# Side-chain changes in a minibinder against an ECF sigma factor

The target was an RNA polymerase sigma-70 factor (ECF subfamily) from Streptosporangiales.

Target sequence: MNDQTGFTGLFEEYYEAVLRYAWRRVGAADASDVAAETFRIAWEKYDQFSRAQPLPWLYTTARHVILNYARSSKRRDSLVTALGEGLLRCAGEGDHAAAVAARHAALAALDDLGEDDRELVLLLAWEGLDLHQAAKVVGCSWAAARMRLHRARKRLRRLLADDDQAGATHRYLEGLT

Starting minibinder sequence: MSEKEITLYKFKPIAQLLAFIFPDDPDEDGREENEEISEIAKRYVKKLEEAMDNPAKMAELLKEMLRELKEVKRR

Here is the predicted structure of the unmutated complex.
Amino acid sequence: MNDQTGFTGLFEEYYEAVLRYAWRRVGAADASDVAAETFRIAWEKYDQFSRAQPLPWLYTTARHVILNYARSSKRRDSLVTALGEGLLRCAGEGDHAAAVAARHAALAALDDLGEDDRELVLLLAWEGLDLHQAAKVVGCSWAAARMRLHRARKRLRRLLADDDQAGATHRYLEGLT
Amino acid sequence: MSEKEITLYKFKPIAQLLAFIFPDDPDEDGREENEEISEIAKRYVKKLEEAMDNPAKMAELLKEMLRELKEVKRR
Repeated sequence: MNDQTGFTGLFEEYYEAVLRYAWRRVGAADASDVAAETFRIAWEKYDQFSRAQPLPWLYTTARHVILNYARSSKRRDSLVTALGEGLLRCAGEGDHAAAVAARHAALAALDDLGEDDRELVLLLAWEGLDLHQAAKVVGCSWAAARMRLHRARKRLRRLLADDDQAGATHRYLEGLT
Repeated sequence: MSEKEITLYKFKPIAQLLAFIFPDDPDEDGREENEEISEIAKRYVKKLEEAMDNPAKMAELLKEMLRELKEVKRR
């Protein structure tokens, strides 16, 4: 009967998780706004969503908020941009460029995936969801999520391995054309 | 949040990603390999937490972690 008590419990239990989810995708400047909007929607729709597993519902909502923000602004959805700019400034110049490049390569490999496949990987690796929960957030079947994840992991491993060899291979191929 | 925590949040997710990407699916071979990858990941997450006020060191730790993971996959 007291809906405010139930919602307050939900907020207290899950606010940090939603904030971290947003921070990892849009960075510190926008994360609080995403979390606030997510819980505003949760308050409006409290009667409609399952209390059995609120976290996947909250992540689905936060993802929707993020995608709407990206669509309404000129900012792109690149993780390299969101997470990388501060590190390049902090690392400075000179000898640290190669170490920053390794981190940049990992983020660039993620950007090479389709948006749904990238989110699937991130939900498992960062948010710690199981595959059924992650499939629900992305909006695909468990079987589809399993296949997409398997292929995405192989592609990411390949991209990271090729990064060490890319310069030498590229120069050789240029010589043949 | 503190500056140190913000810096850690820029590097730790990359280590977590690497630890997720490199294991094979658990349903076949590679159980020992996956355990080795897990131990590498634990070690490097701890090293990153210890270096949280030094972004250049954190970047070097990620490069070292990637190198070790690639070596496990080559064997």

All structures and binding effects came from computational predictions of the complex, not from measurement.

## The first helix and the C-terminal region

The first mutant carried K10L. Between it and the starting design, neither was predicted to be the better binder. Binder K10, in the first helix, had formed a backbone hydrogen bond with target R103, whereas leucine lay against target W23, L83 and L87. The binder moved, bringing its I21 and F22 onto target L160 but losing contacts elsewhere. Gains and losses may have cancelled, and the starting sequence remained the working design.

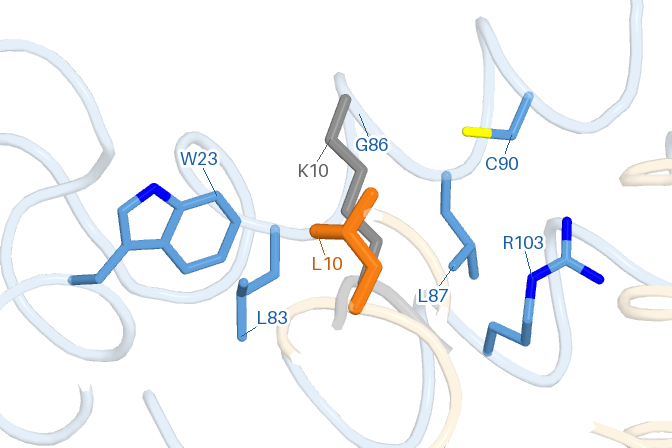
K10L, with the old side chain in gray, the new in orange, and target residues including W23, L83, L87 and R103 in blue. In every panel, a dashed line is a polar contact in that particular model; a bond that most other predictions lack is treated as absent in the text.

With Y9I, L66D and K73R made together, predicted recognition of the target deteriorated sharply. Binder Y9 had rested against target R20 and W23. In the binder's third helix, L66 had lacked a consistent partner and K73 had sat near the like charge of target R157. The mutant could not be placed reliably, so its contacts offered no explanation, and it was discarded.

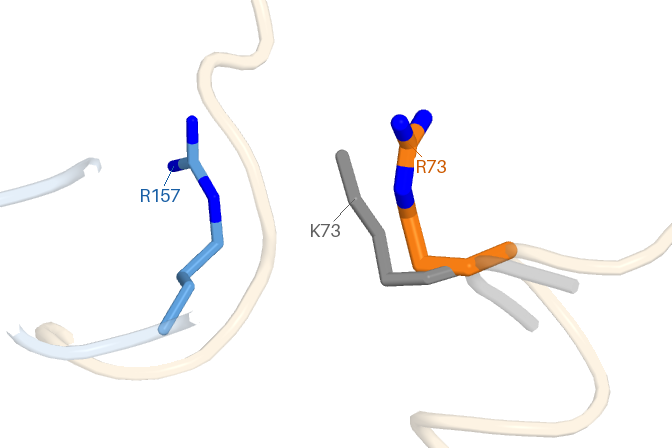
K73R beside target R157, with the mutant superimposed on the earlier design's pose.

Following L17W and K70A, the modelled complex showed severely impaired binding, and neither change was kept. Binder L17 had touched target L110, while binder K70 had formed a hydrogen bond to the backbone of target L160 and a salt bridge with target D164. No dependable arrangement emerged for the mutant. Crowding by tryptophan, loss of the lysine's polar contacts, or both could have been responsible.

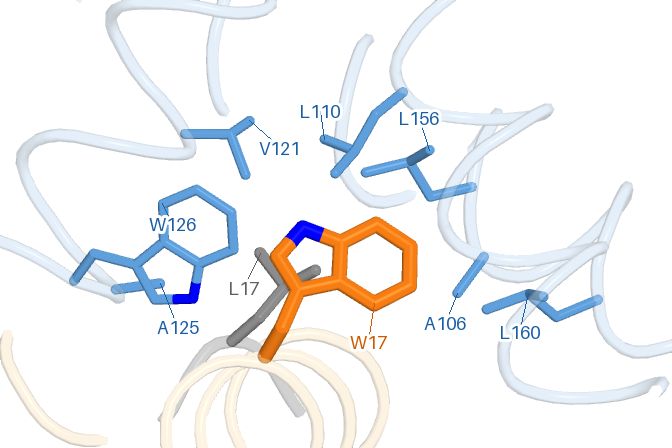
L17W among target residues including A106, L110, V121 and W126.

The next pair, F22Y and K70R, tended to worsen predicted binding and was also dropped. Binder F22 had grazed target R157 and L160, and tyrosine grazed only R157. Arginine preserved the salt bridge with target D164 but not the hydrogen bond to L160, and binder D24 lost its salt bridge with target R157. The effects of the two changes could not be separated.

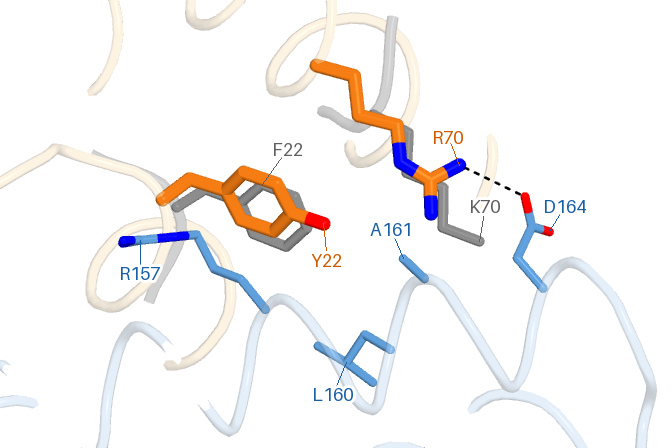
K70R and F22Y with target R157, L160, A161 and D164.

Of the working design and a mutant carrying T7I, P23K and K70E, the better predicted binder was the mutant. Isoleucine reached target C90, where threonine had made no lasting contact, and binder I21 gained target L160. In the binder's loop, K23 kept the proline's backbone hydrogen bonds to target R153 and R157. Glutamate at position 70 gave up the lysine's polar contacts and only brushed target L160 and A161. Added nonpolar contact may have outweighed that loss, although no single change could be credited. This mutant became the working design.

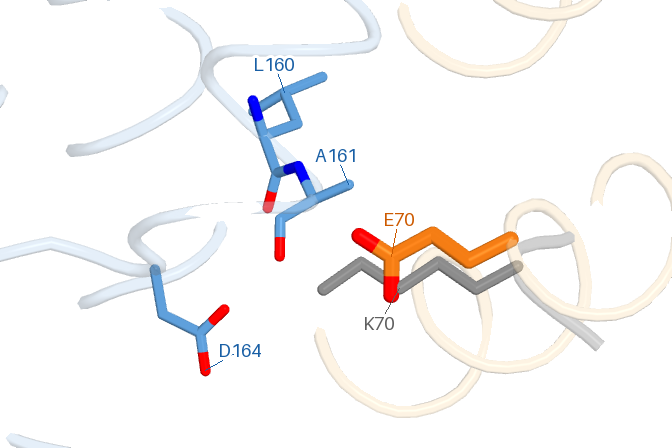
K70E near target L160, A161 and D164.

## The nonpolar face and the adjoining loop

When I14A was made, computed recognition of the target deteriorated. Binder I14 had lain against target R103 and L107, but alanine held neither, and binder A56 also lost target H96. A methyl group was probably too short to reach this surface from the first helix, and isoleucine was retained.

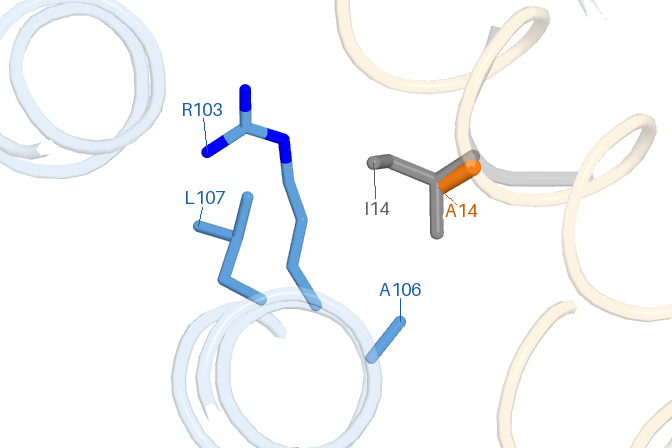
I14A opposite target R103, A106 and L107.

After F20D, the complex showed essentially unchanged binding in the prediction. Binder F20 had nestled among target V121, L124, A125, L149 and R153. Aspartate kept the A125 contact and the backbone hydrogen bond to R153, and added a salt bridge with that arginine, although binder K23 lost its own bond to it. The charge pair may have compensated for the lost nonpolar contact. The working design kept phenylalanine.

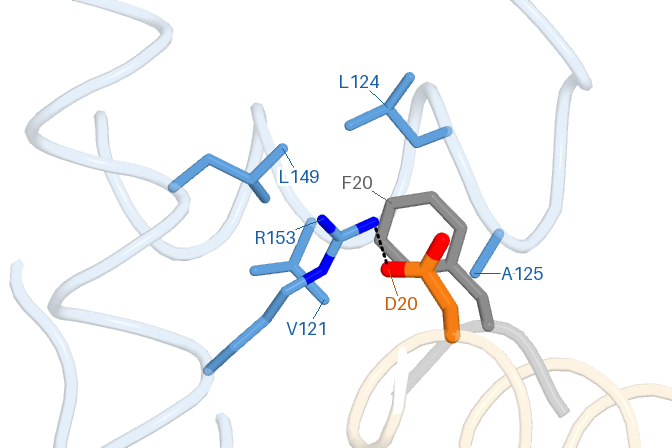
F20D with target V121, L124, A125, L149 and R153.

The combination of K10I, I14Y and D25Y worsened modelled binding greatly and was set aside. Binder I10 added contact with target L87 and R103 while keeping the backbone hydrogen bond. Binder Y14 stayed on target R103 but exchanged L107 for A106, and binder Y25 leaned on target R153, where aspartate had formed a salt bridge. The binder also changed position. Extra bulk or lost charge could have contributed, but neither was tested alone.

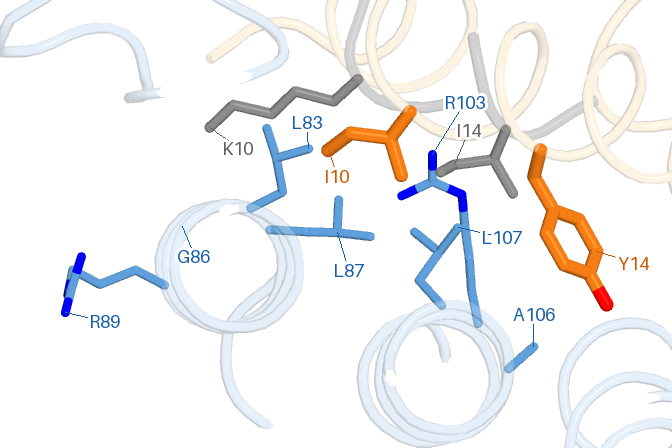
K10I and I14Y with target residues including L87, R103, A106 and L107.

Between the working design and the mutant with I21W and P55W, the predictions favored the working design by a wide margin, so it stood. Binder W21 kept the isoleucine's contacts with target L156 and L160, but held R157 only through the backbone hydrogen bond. Binder P55 had skimmed target C90 and A91, whereas tryptophan pressed against A91 and H96. Nearby, binder A56 and A59 lost their contacts, suggesting that one or both large rings disturbed the fit.

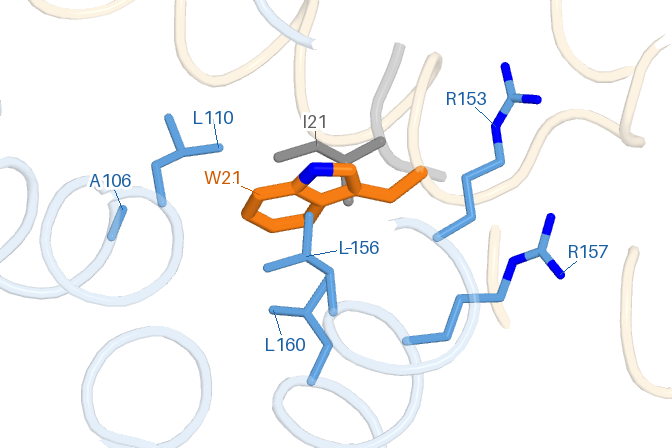
I21W among target residues including L156, R157 and L160.

## The N-terminal half of the first helix

Once K10L and K63R were made, predicted recognition of the target improved, and both entered the working design. Leucine exchanged the backbone hydrogen bond to target R103 for contacts with L83, L87 and A102, a nonpolar patch chemically suited to it. Binder K63 had rested on target A102, whereas arginine only approached H104, and binder R67 gained a salt bridge with target D164. Since K10L alone had been neutral in the starting design, the gain may have depended on K63R or on the changes adopted in between.

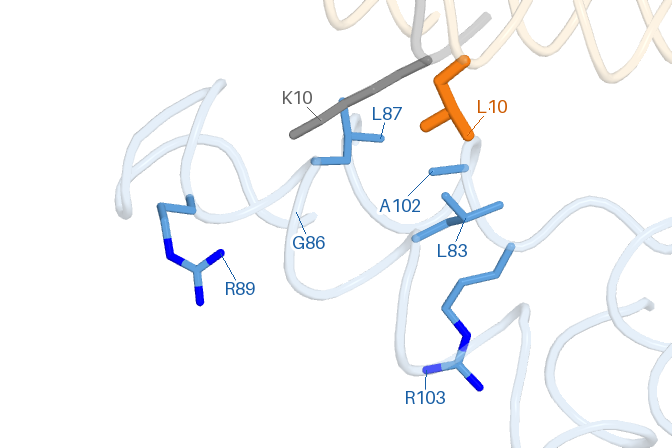
K10L with target residues including L83, L87, A102 and R103.

Following I7V, computed binding was about the same. Binder I7 no longer had a consistent partner in the working design, while valine met target C90. The salt bridge between binder R67 and target D164 disappeared, perhaps offsetting that contact, and isoleucine stayed.

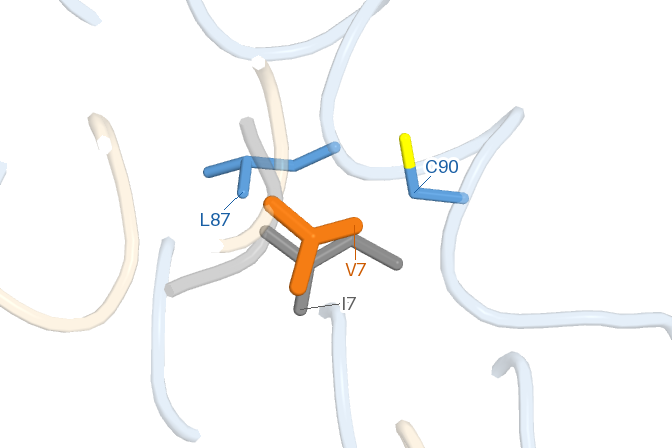
I7V beside target L87 and C90.

The single change P13K tended to improve predicted binding and was carried forward. Like proline, lysine lay against target R24 and W126 and made a backbone hydrogen bond to W126, although it brought a like charge near R24. Binder Y9 gained a hydrogen bond to target R24, while binder D27 lost its salt bridge with target R146. Removing a proline may have let the helix settle more favorably, but the contacts alone did not explain the gain.

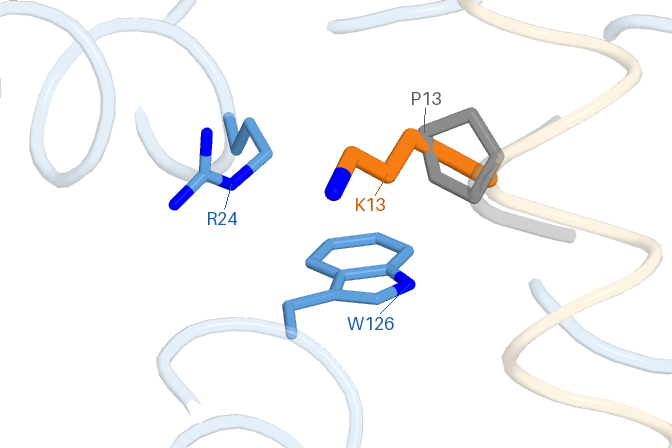
P13K with target R24 and W126.

Of the working design and the F11I mutant, neither emerged as the better predicted binder. Binder F11 had touched target A101, and isoleucine found no regular partner, which suggested that this contact contributed little. Phenylalanine was retained.

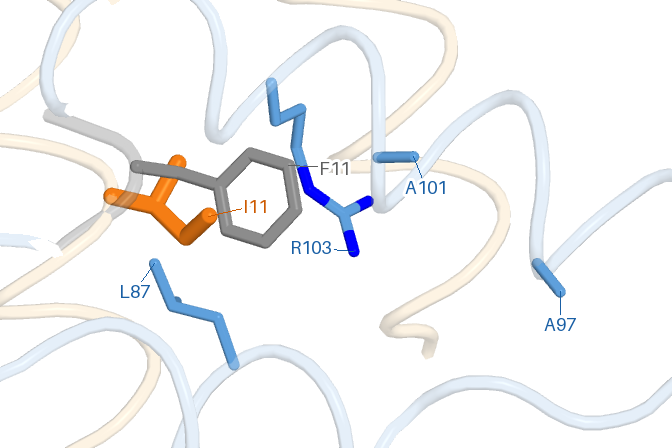
F11I near target L87, A97, A101 and R103.

## Positions facing the target's arginines

With Y9F, I21R and K73I in place, recognition was predicted to deteriorate severely, and the mutant was rejected. Binder Y9 had contacted target W23 and hydrogen-bonded to R24. Binder I21 had lain against target L156 and L160, and binder K73 near target R157. The mutant had no reliable placement. Arginine would plausibly be ill suited to two leucines beside another arginine, but its effect was not isolated.

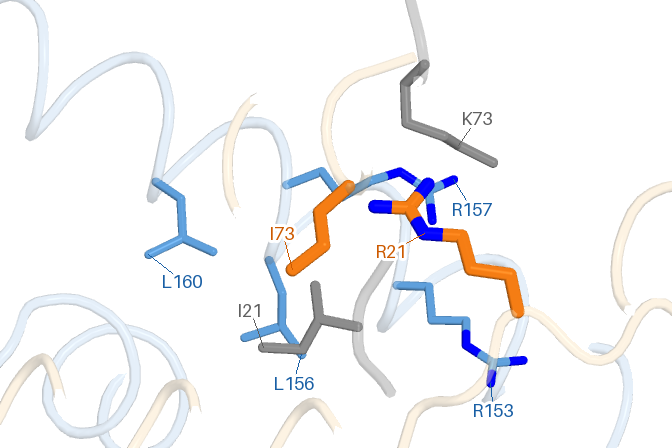
I21R and K73I with target R153, L156, R157 and L160, the mutant being superimposed on the earlier design's pose.

After F20K, the modelled complex showed greatly impaired binding, so phenylalanine again stayed. Its ring had occupied the largely nonpolar site beside target R153, and with lysine no trustworthy binding geometry was found. Because aspartate had been tolerated in an earlier working design, repulsion from R153 was a likelier cause than loss of the ring alone.

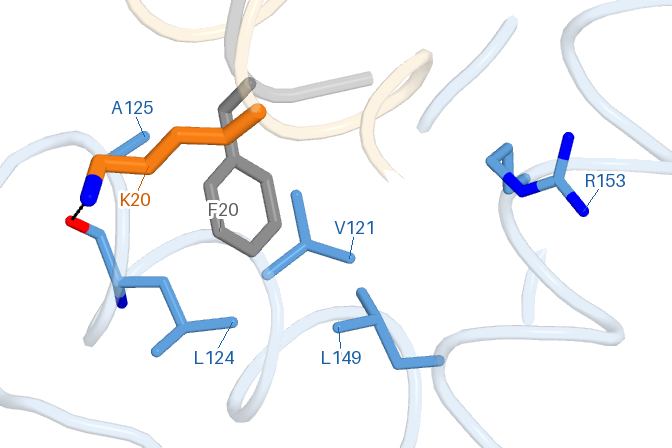
F20K with target V121, L124, A125, L149 and R153.

The change K13L tended to leave predicted binding alone and was not adopted. Leucine preserved the contacts with target R24 and W126, including the backbone hydrogen bond, while removing the like charge. The earlier gain at this position therefore probably reflected the departure of proline more than any need for lysine.

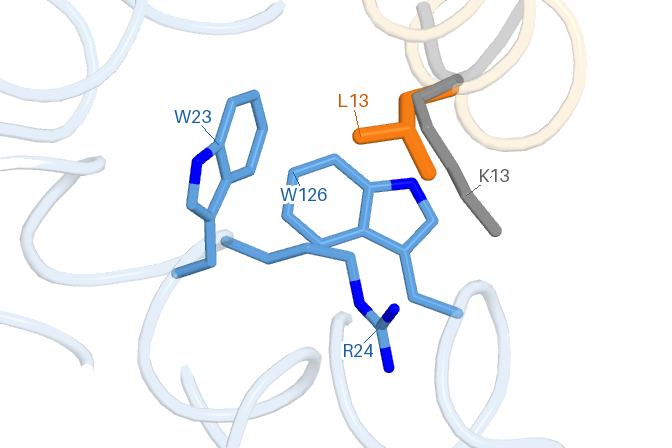
K13L beside target W23, R24 and W126.

## What the predictions favored

The best design combined T7I, K10L, P13K, P23K, K63R and K70E. It was predicted to bind far better than the starting design, and its interface was modelled with confidence.

Final sequence: MSEKEIILYLFKKIAQLLAFIFKDDPDEDGREENEEISEIAKRYVKKLEEAMDNPAKMAELLREMLRELEEVKRR

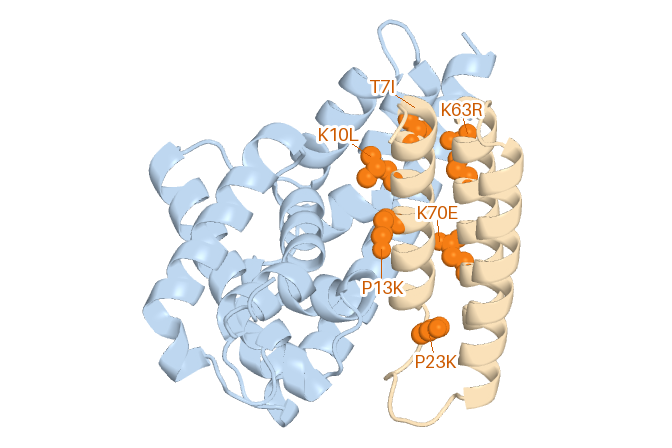
The whole final complex, with the target in pale blue, the binder in pale orange, and side chains that differ from the start as orange spheres.

The predictions favored a first helix with a long nonpolar face. Binder L10 met target W23, L83 and L87, binder I14 met target H104 and L107, binder L17 met target A106 and L110, and binder I21 met target L156 and L160. Medium-sized aliphatic side chains appeared to suit these sites, although only at position 14 did a single change show their advantage. Position 13, against target R24 and W126, did better with lysine than with proline, and about as well with leucine. Position 20, beside target R153, accepted phenylalanine or aspartate, and the binder's loop supplied acidic partners, D25 and E28, for target R146.

The predictions disfavored alanine at binder position 14 and, strongly, lysine at 20. Large aromatics at 14, 17 or 21, arginine at 21 and aspartate at 66 also seemed best avoided, with the reservation that each was tested only alongside other changes.